Side-chain replacements in a minibinder against a STAS domain protein

The starting design is a helical minibinder of 68 residues. It rests its second and third helices against a mostly helical surface of the target, a STAS domain-containing protein from Lactobacillales.

Target sequence: MLLSIFVFIAKVSKLKFNKANETIYISGQLFFASANSLIEYFEKQDPQENIMIDLSHVHIWDESGIDALFATLNILDTKYHSYKIVGLQTTNMKLKAKIDSINSL

Starting binder: SMTVLEKLEELLRQAKEAKPNSPKLIRTNAKFIGVMPDLERDGYKFSKEERKDIDELIDVINEKLAAP

The first part of binder helix 2 covers the target's hydrophobic F70, L73 and L88, with binder R27 forming a salt bridge to target D77. The rest of that helix, the following loop and helix 3 lie along the target helix bearing N92, L95, K96 and I99.

All structures and effects reported here come from computational prediction of the interface, not from measurement. Each mutant of the binder is made from and compared with the template, the best design up to that point.

Q: What does F32V do in helix 2?

A: The modelled interface is essentially unchanged, and the template stays. F32 rests against target L95, which the shorter valine hardly reaches, so this contact appears dispensable.

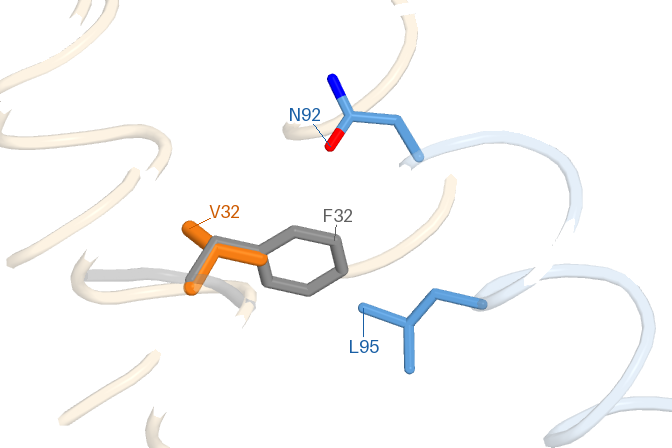
F32V beside target N92 and L95, with the old side chain in gray, the new one in orange and target residues in blue. Each close-up shows one of several predicted models, with close polar atoms joined by dashes; the text goes by what most predictions agree on, which may be fewer bonds.

Q: How does A30L+I58F fare, with one replacement in each contacting helix?

A: The modelled interface improves greatly, and this mutant becomes the template. A30 touches only target F70, whereas leucine also reaches L69 and L88. In helix 3, I58 meets target K96, and phenylalanine adds N92, L95 and I99. Both plausibly bury more nonpolar surface, though this mutant alone cannot divide the credit.

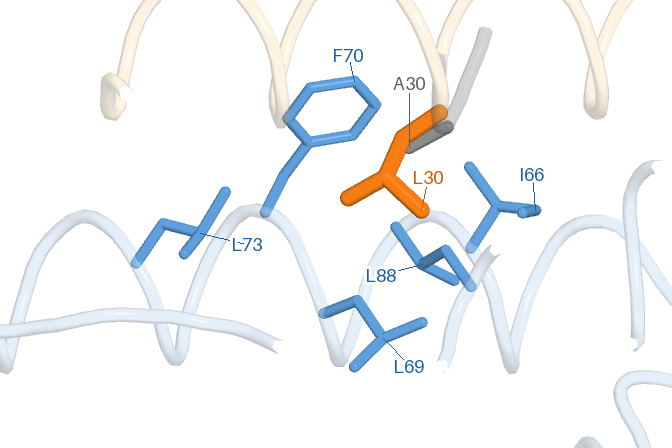
A30L with target I66, L69, F70, L73 and L88.

Q: What follows from I54F in helix 3?

A: The modelled interface improves, so F54 is carried forward. Isoleucine only grazes target I99, while the ring lies against both I99 and K96. Its extra reach probably fills a gap over these side chains, since even lysine offers a nonpolar stem. The binder's loop also gains hydrogen bonds to target I102 and N103.

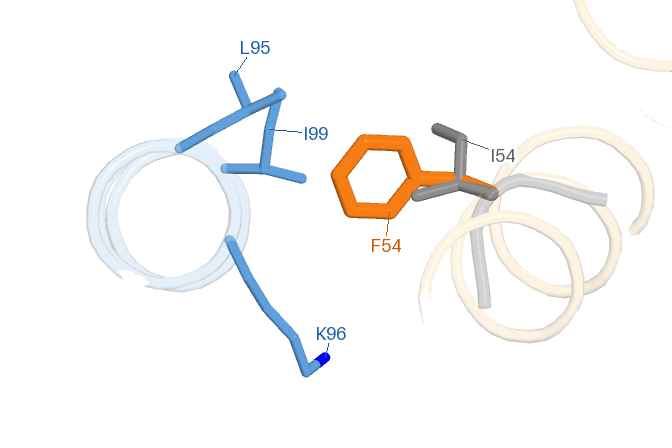
I54F with target L95, K96 and I99.

Q: What happens when N29Y+R51F exchanges two polar side chains for aromatic ones?

A: The modelled interface deteriorates sharply, and neither is kept. N29 hydrogen bonds to target N92 and touches L88; tyrosine still meets both but bonds to the N92 backbone. In helix 3, R51 gives up a salt bridge with target D100 for a ring contact with N103. Either disturbance of polar pairing could contribute, as could the bulky rings, since several helix 2 contacts also disappear.

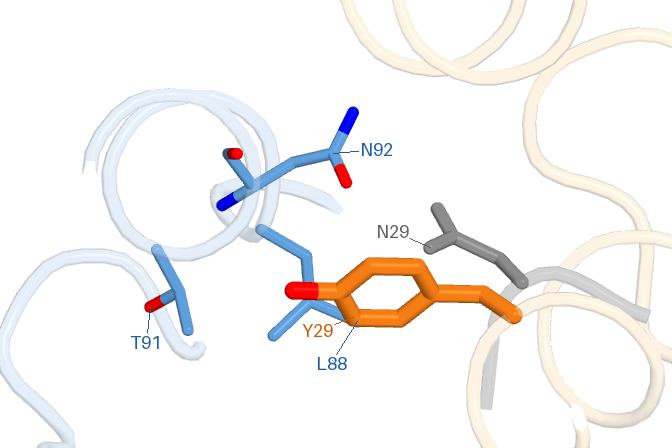
N29Y with target L88, T91 and N92.

Q: How does helix 3 respond to F58A+I61N?

A: There is a large deterioration in the modelled interface, and the template stands. F58 here spans target N92, M93 and K96, while alanine scarcely reaches K96. Binder position 61 only brushes target N92 with either side chain. Lost packing at 58 is a plausible cause, but a polar residue at 61 might also unsettle the binder's helix.

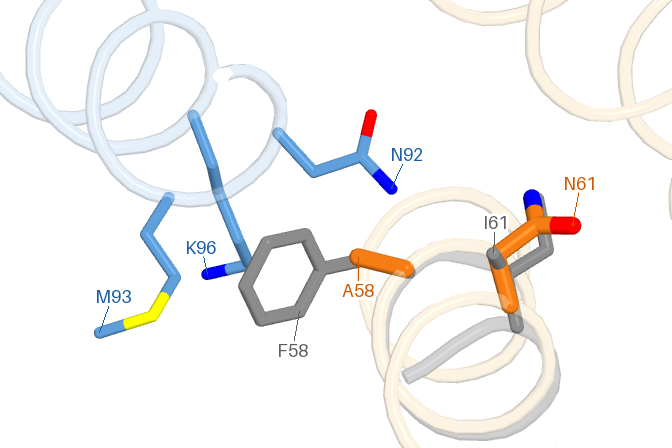
F58A+I61N with target N92, M93 and K96.

Q: What is the effect of P37M in helix 2?

A: The modelled interface improves, and M37 joins the template. Proline has no consistent partner, whereas methionine reaches target I60, W61, D62, I66 and L95. A long, flexible, nonpolar chain seems to suit this largely hydrophobic site where a target loop meets the helices. Removing proline may also steady helix 2.

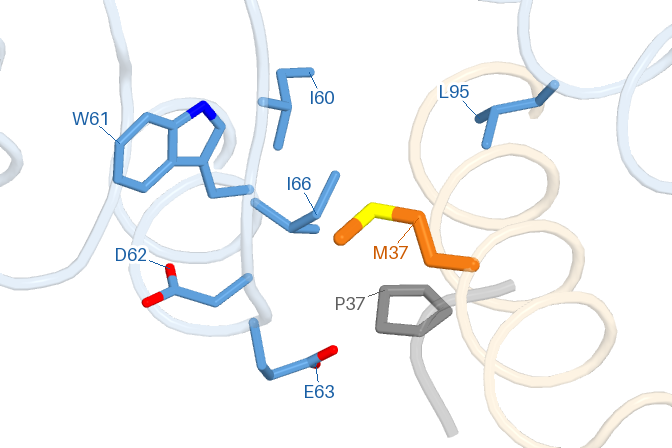
P37M with target I60, W61, D62, E63, I66 and L95.

Q: And E40V, a turn further along?

A: The modelled interface deteriorates severely, so E40 stays. The glutamate lies against target K98, but the mutant cannot be placed reliably, leaving its contacts unknown. Valine may lack the reach and charge that suit a lysine neighbor, and it is less favorable in helices.

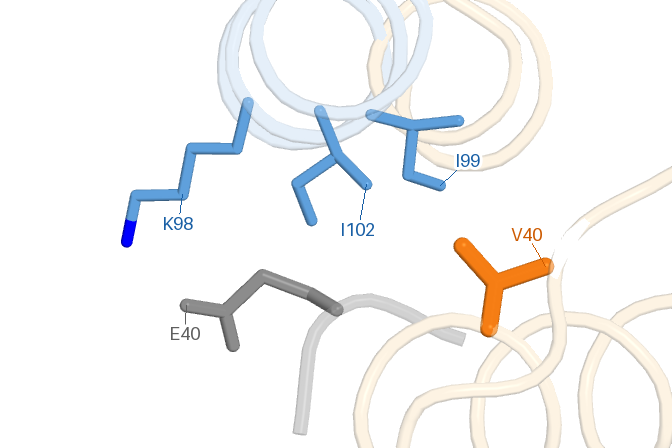
E40V laid onto the template's pose, with target K98, I99 and I102.

Q: What about L39Q at the adjacent position?

A: This mutant is dropped because the modelled interface deteriorates greatly. L39 contacts target I99, and with glutamine no dependable binding arrangement emerges. A polar amide is probably a poor partner for isoleucine, although leucine may also support the binder's own fold.

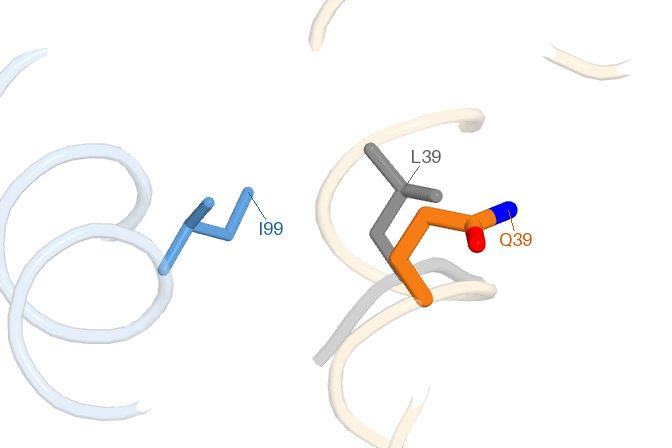
L39Q laid onto the template's pose, with target I99.

Q: Where does E40G+D55E lead?

A: It leads to a steep deterioration of the modelled interface and is not kept. In the template, E40 touches target K98, and D55 in helix 3 sits near the like charge of target D100. The mutant's placement is too uncertain to read. Losing E40 is a reasonable suspect given E40V, but D55E is not tested alone.

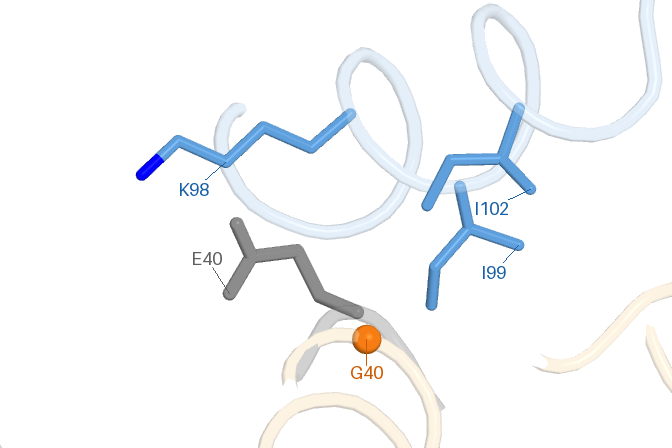
E40G laid onto the template's pose, with target K98, I99 and I102.

Q: What does G34M+M36W do as it enlarges two helix 2 residues?

A: The modelled interface deteriorates, and the template is retained. G34 hardly meets target I66, whereas methionine touches E63, I66 and F70. Tryptophan keeps the contacts of M36 with target L95 and I99. However, binder L30, M37 and L39 lose target L88, L95 and I99, respectively, suggesting that the added bulk displaces useful packing.

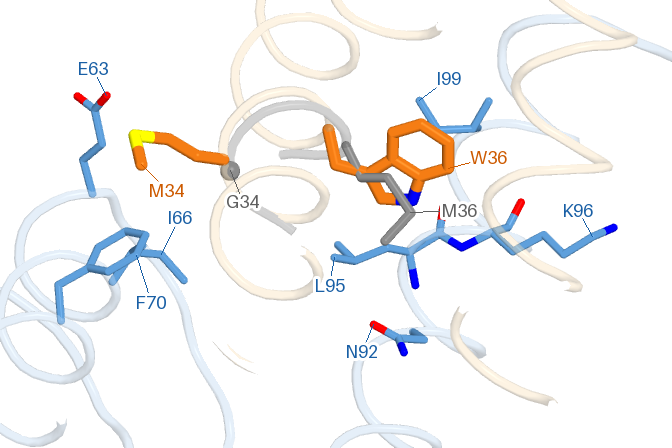
G34M+M36W with target E63, I66, F70, L95 and I99.

Q: How does F54L compare with the template?

A: The modelled interface deteriorates heavily, so F54 remains. The ring rests on target K96 and I99, while the leucine mutant has no trustworthy placement. Since isoleucine also does less well here, hydrophobicity alone seems insufficient, and the ring's size or shape probably matters.

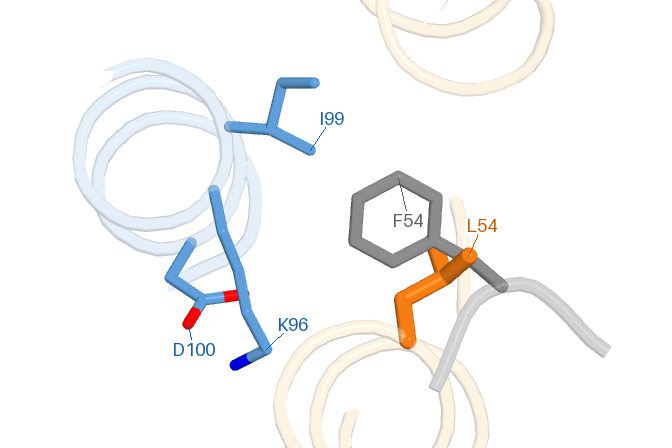
F54L laid onto the template's pose, with target K96, I99 and D100.

Q: What comes of I33L+F46Y, in helix 2 and the following loop?

A: The modelled interface holds level, and the pair is not adopted. I33 contacts target I66, T91 and L95, while leucine contacts T91 and N92. Tyrosine preserves the packing of F46 on target I99 and N103 and its backbone hydrogen bond to N103. These conservative replacements appear tolerable together.

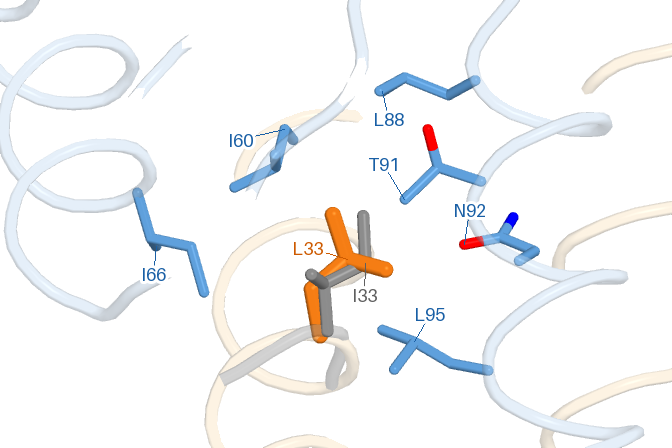
I33L with target I66, T91, N92 and L95.

Q: What does a ring do at position 30, in L30F?

A: It leaves the modelled interface about the same, so L30 stays. Phenylalanine keeps leucine's contacts with target L69, F70, L73 and L88 and adds L55. The patch accepts a larger group, but leucine may already cover the part that counts.

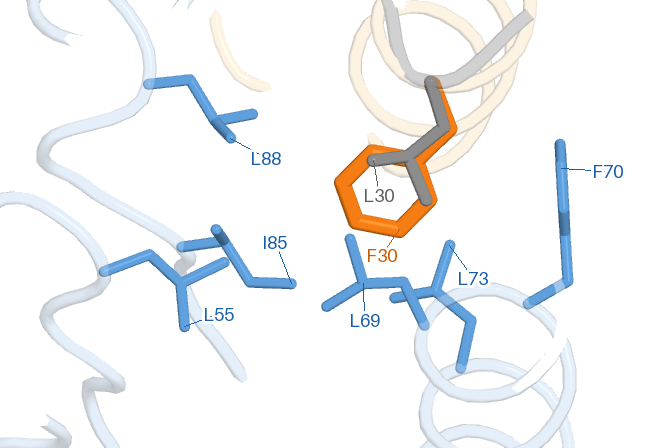
L30F with target L55, L69, F70, L73, I85 and L88.

Q: How does N29H+F46T turn out?

A: The modelled interface deteriorates, and both replacements are discarded. Histidine retains the contact with target L88 and a hydrogen bond to N92. Threonine hydrogen bonds to target N103 but loses the ring's packing on I99 and N103. That loss may matter, or the larger residue at 29 may shift helix 2, where binder I26 and I33 lose target L88 and L95, respectively.

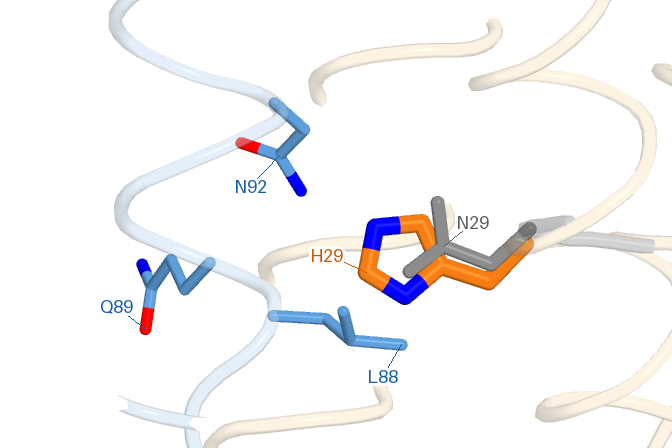
N29H with target L88, Q89 and N92.

Q: What happens when F58I restores the starting residue?

A: The modelled interface shows no clear change, and the template keeps F58. Isoleucine holds on to target K96 but gives up N92 and M93. The ring is thus unnecessary in this background, which suggests that A30L supplies much of the gain in A30L+I58F.

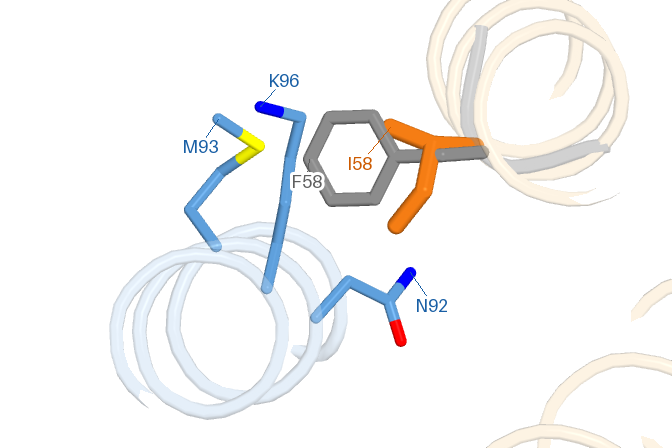
F58I with target N92, M93 and K96.

Q: What is the result of N21Y+A66Q, in the loop before helix 2 and at the end of helix 3?

A: The modelled interface deteriorates drastically, and the template is unaltered. N21 lies against target K84, and A66 just skims target Q89. The mutant has no reliable position on the target, and these modest contacts do not explain so large an effect.

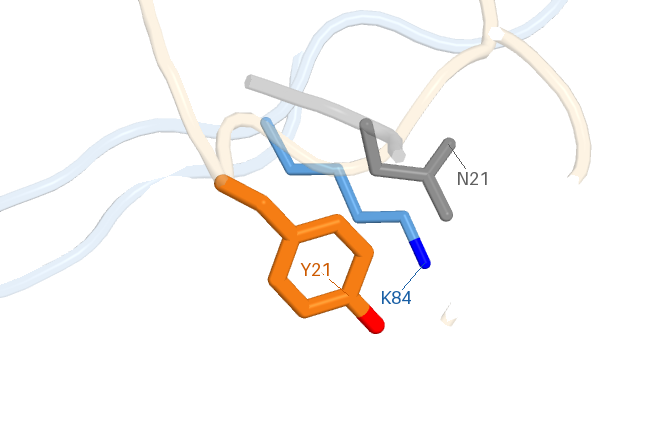
N21Y laid onto the template's pose, with target K84.

Q: How does F46H+R51E fare, given that it reverses a charge?

A: The modelled interface is much as before, and the pair is not carried forward. Histidine loses target I99 but stays against N103 and adds a hydrogen bond to it. E51 has no stable partner, losing both arginine's salt bridge with target D100 and its closeness to the like-charged K96. New salt bridges from binder E40 to target K98 and binder D55 to target K96 may compensate.

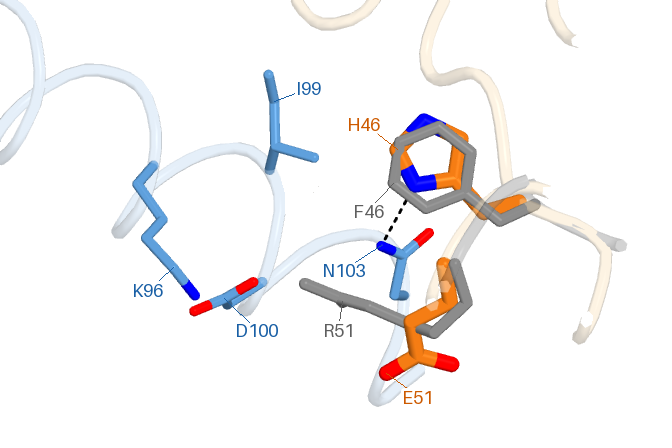
F46H+R51E with target K96, I99, D100 and N103.

Q: What does N62S change in helix 3?

A: The modelled interface neither improves nor deteriorates appreciably, so N62 stays. Asparagine touches and hydrogen bonds to target N92, whereas serine bonds to target Q89. One polar contact apparently substitutes for the other.

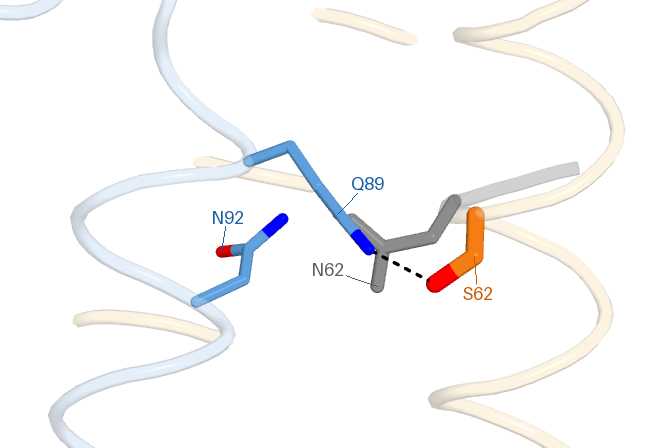
N62S with target Q89 and N92.

Q: What about K45Q in the loop between helices 2 and 3?

A: The modelled interface remains comparable, and K45 is retained. Both residues hydrogen bond to the backbone of target I102, though only lysine also lies against that residue. The positive charge seems unnecessary here.

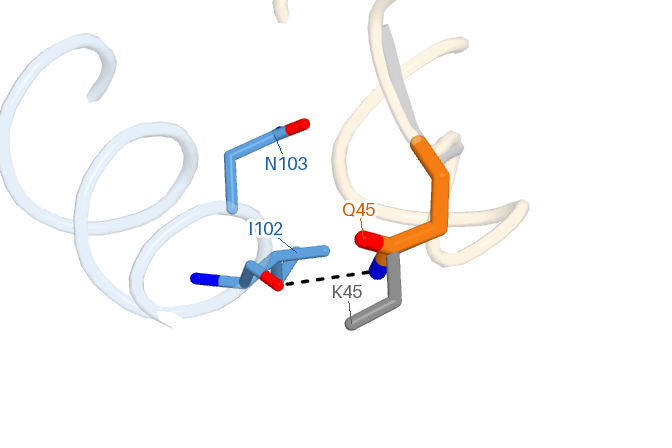
K45Q with target I102 and N103.

The best design overall is the starting binder with A30L+P37M+I54F+I58F. Its modelled interface improves greatly on the start and is predicted with confidence.

Final binder: SMTVLEKLEELLRQAKEAKPNSPKLIRTNLKFIGVMMDLERDGYKFSKEERKDFDELFDVINEKLAAP

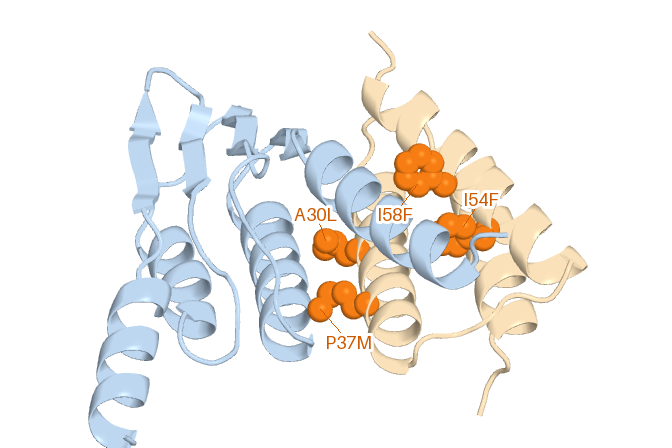
The whole final complex, with the target in pale blue, the binder in pale orange and side chains that differ from the start as orange spheres.

Against this target, the predictions favor nonpolar side chains long enough to reach three sites. Binder position 30 takes leucine or phenylalanine against target L69, F70, L73 and L88. Position 37 favors methionine beside target I60, W61 and I66. Position 54 favors phenylalanine over leucine or isoleucine against target K96 and I99. Binder L39 and E40 are best kept, facing target I99 and K98, while position 58 accepts phenylalanine or isoleucine. There is more freedom at binder positions 32, 45 and 62.

The predictions disfavor glutamine at binder position 39 and valine at 40. With less certainty, because the replacements come in pairs, they also caution against rings at 29, extra bulk at 34 and 36, alanine at 58 with asparagine at 61, and N21Y+A66Q. Added bulk appears most useful where it reaches uncovered hydrophobic surface without displacing the residues that carry the interface.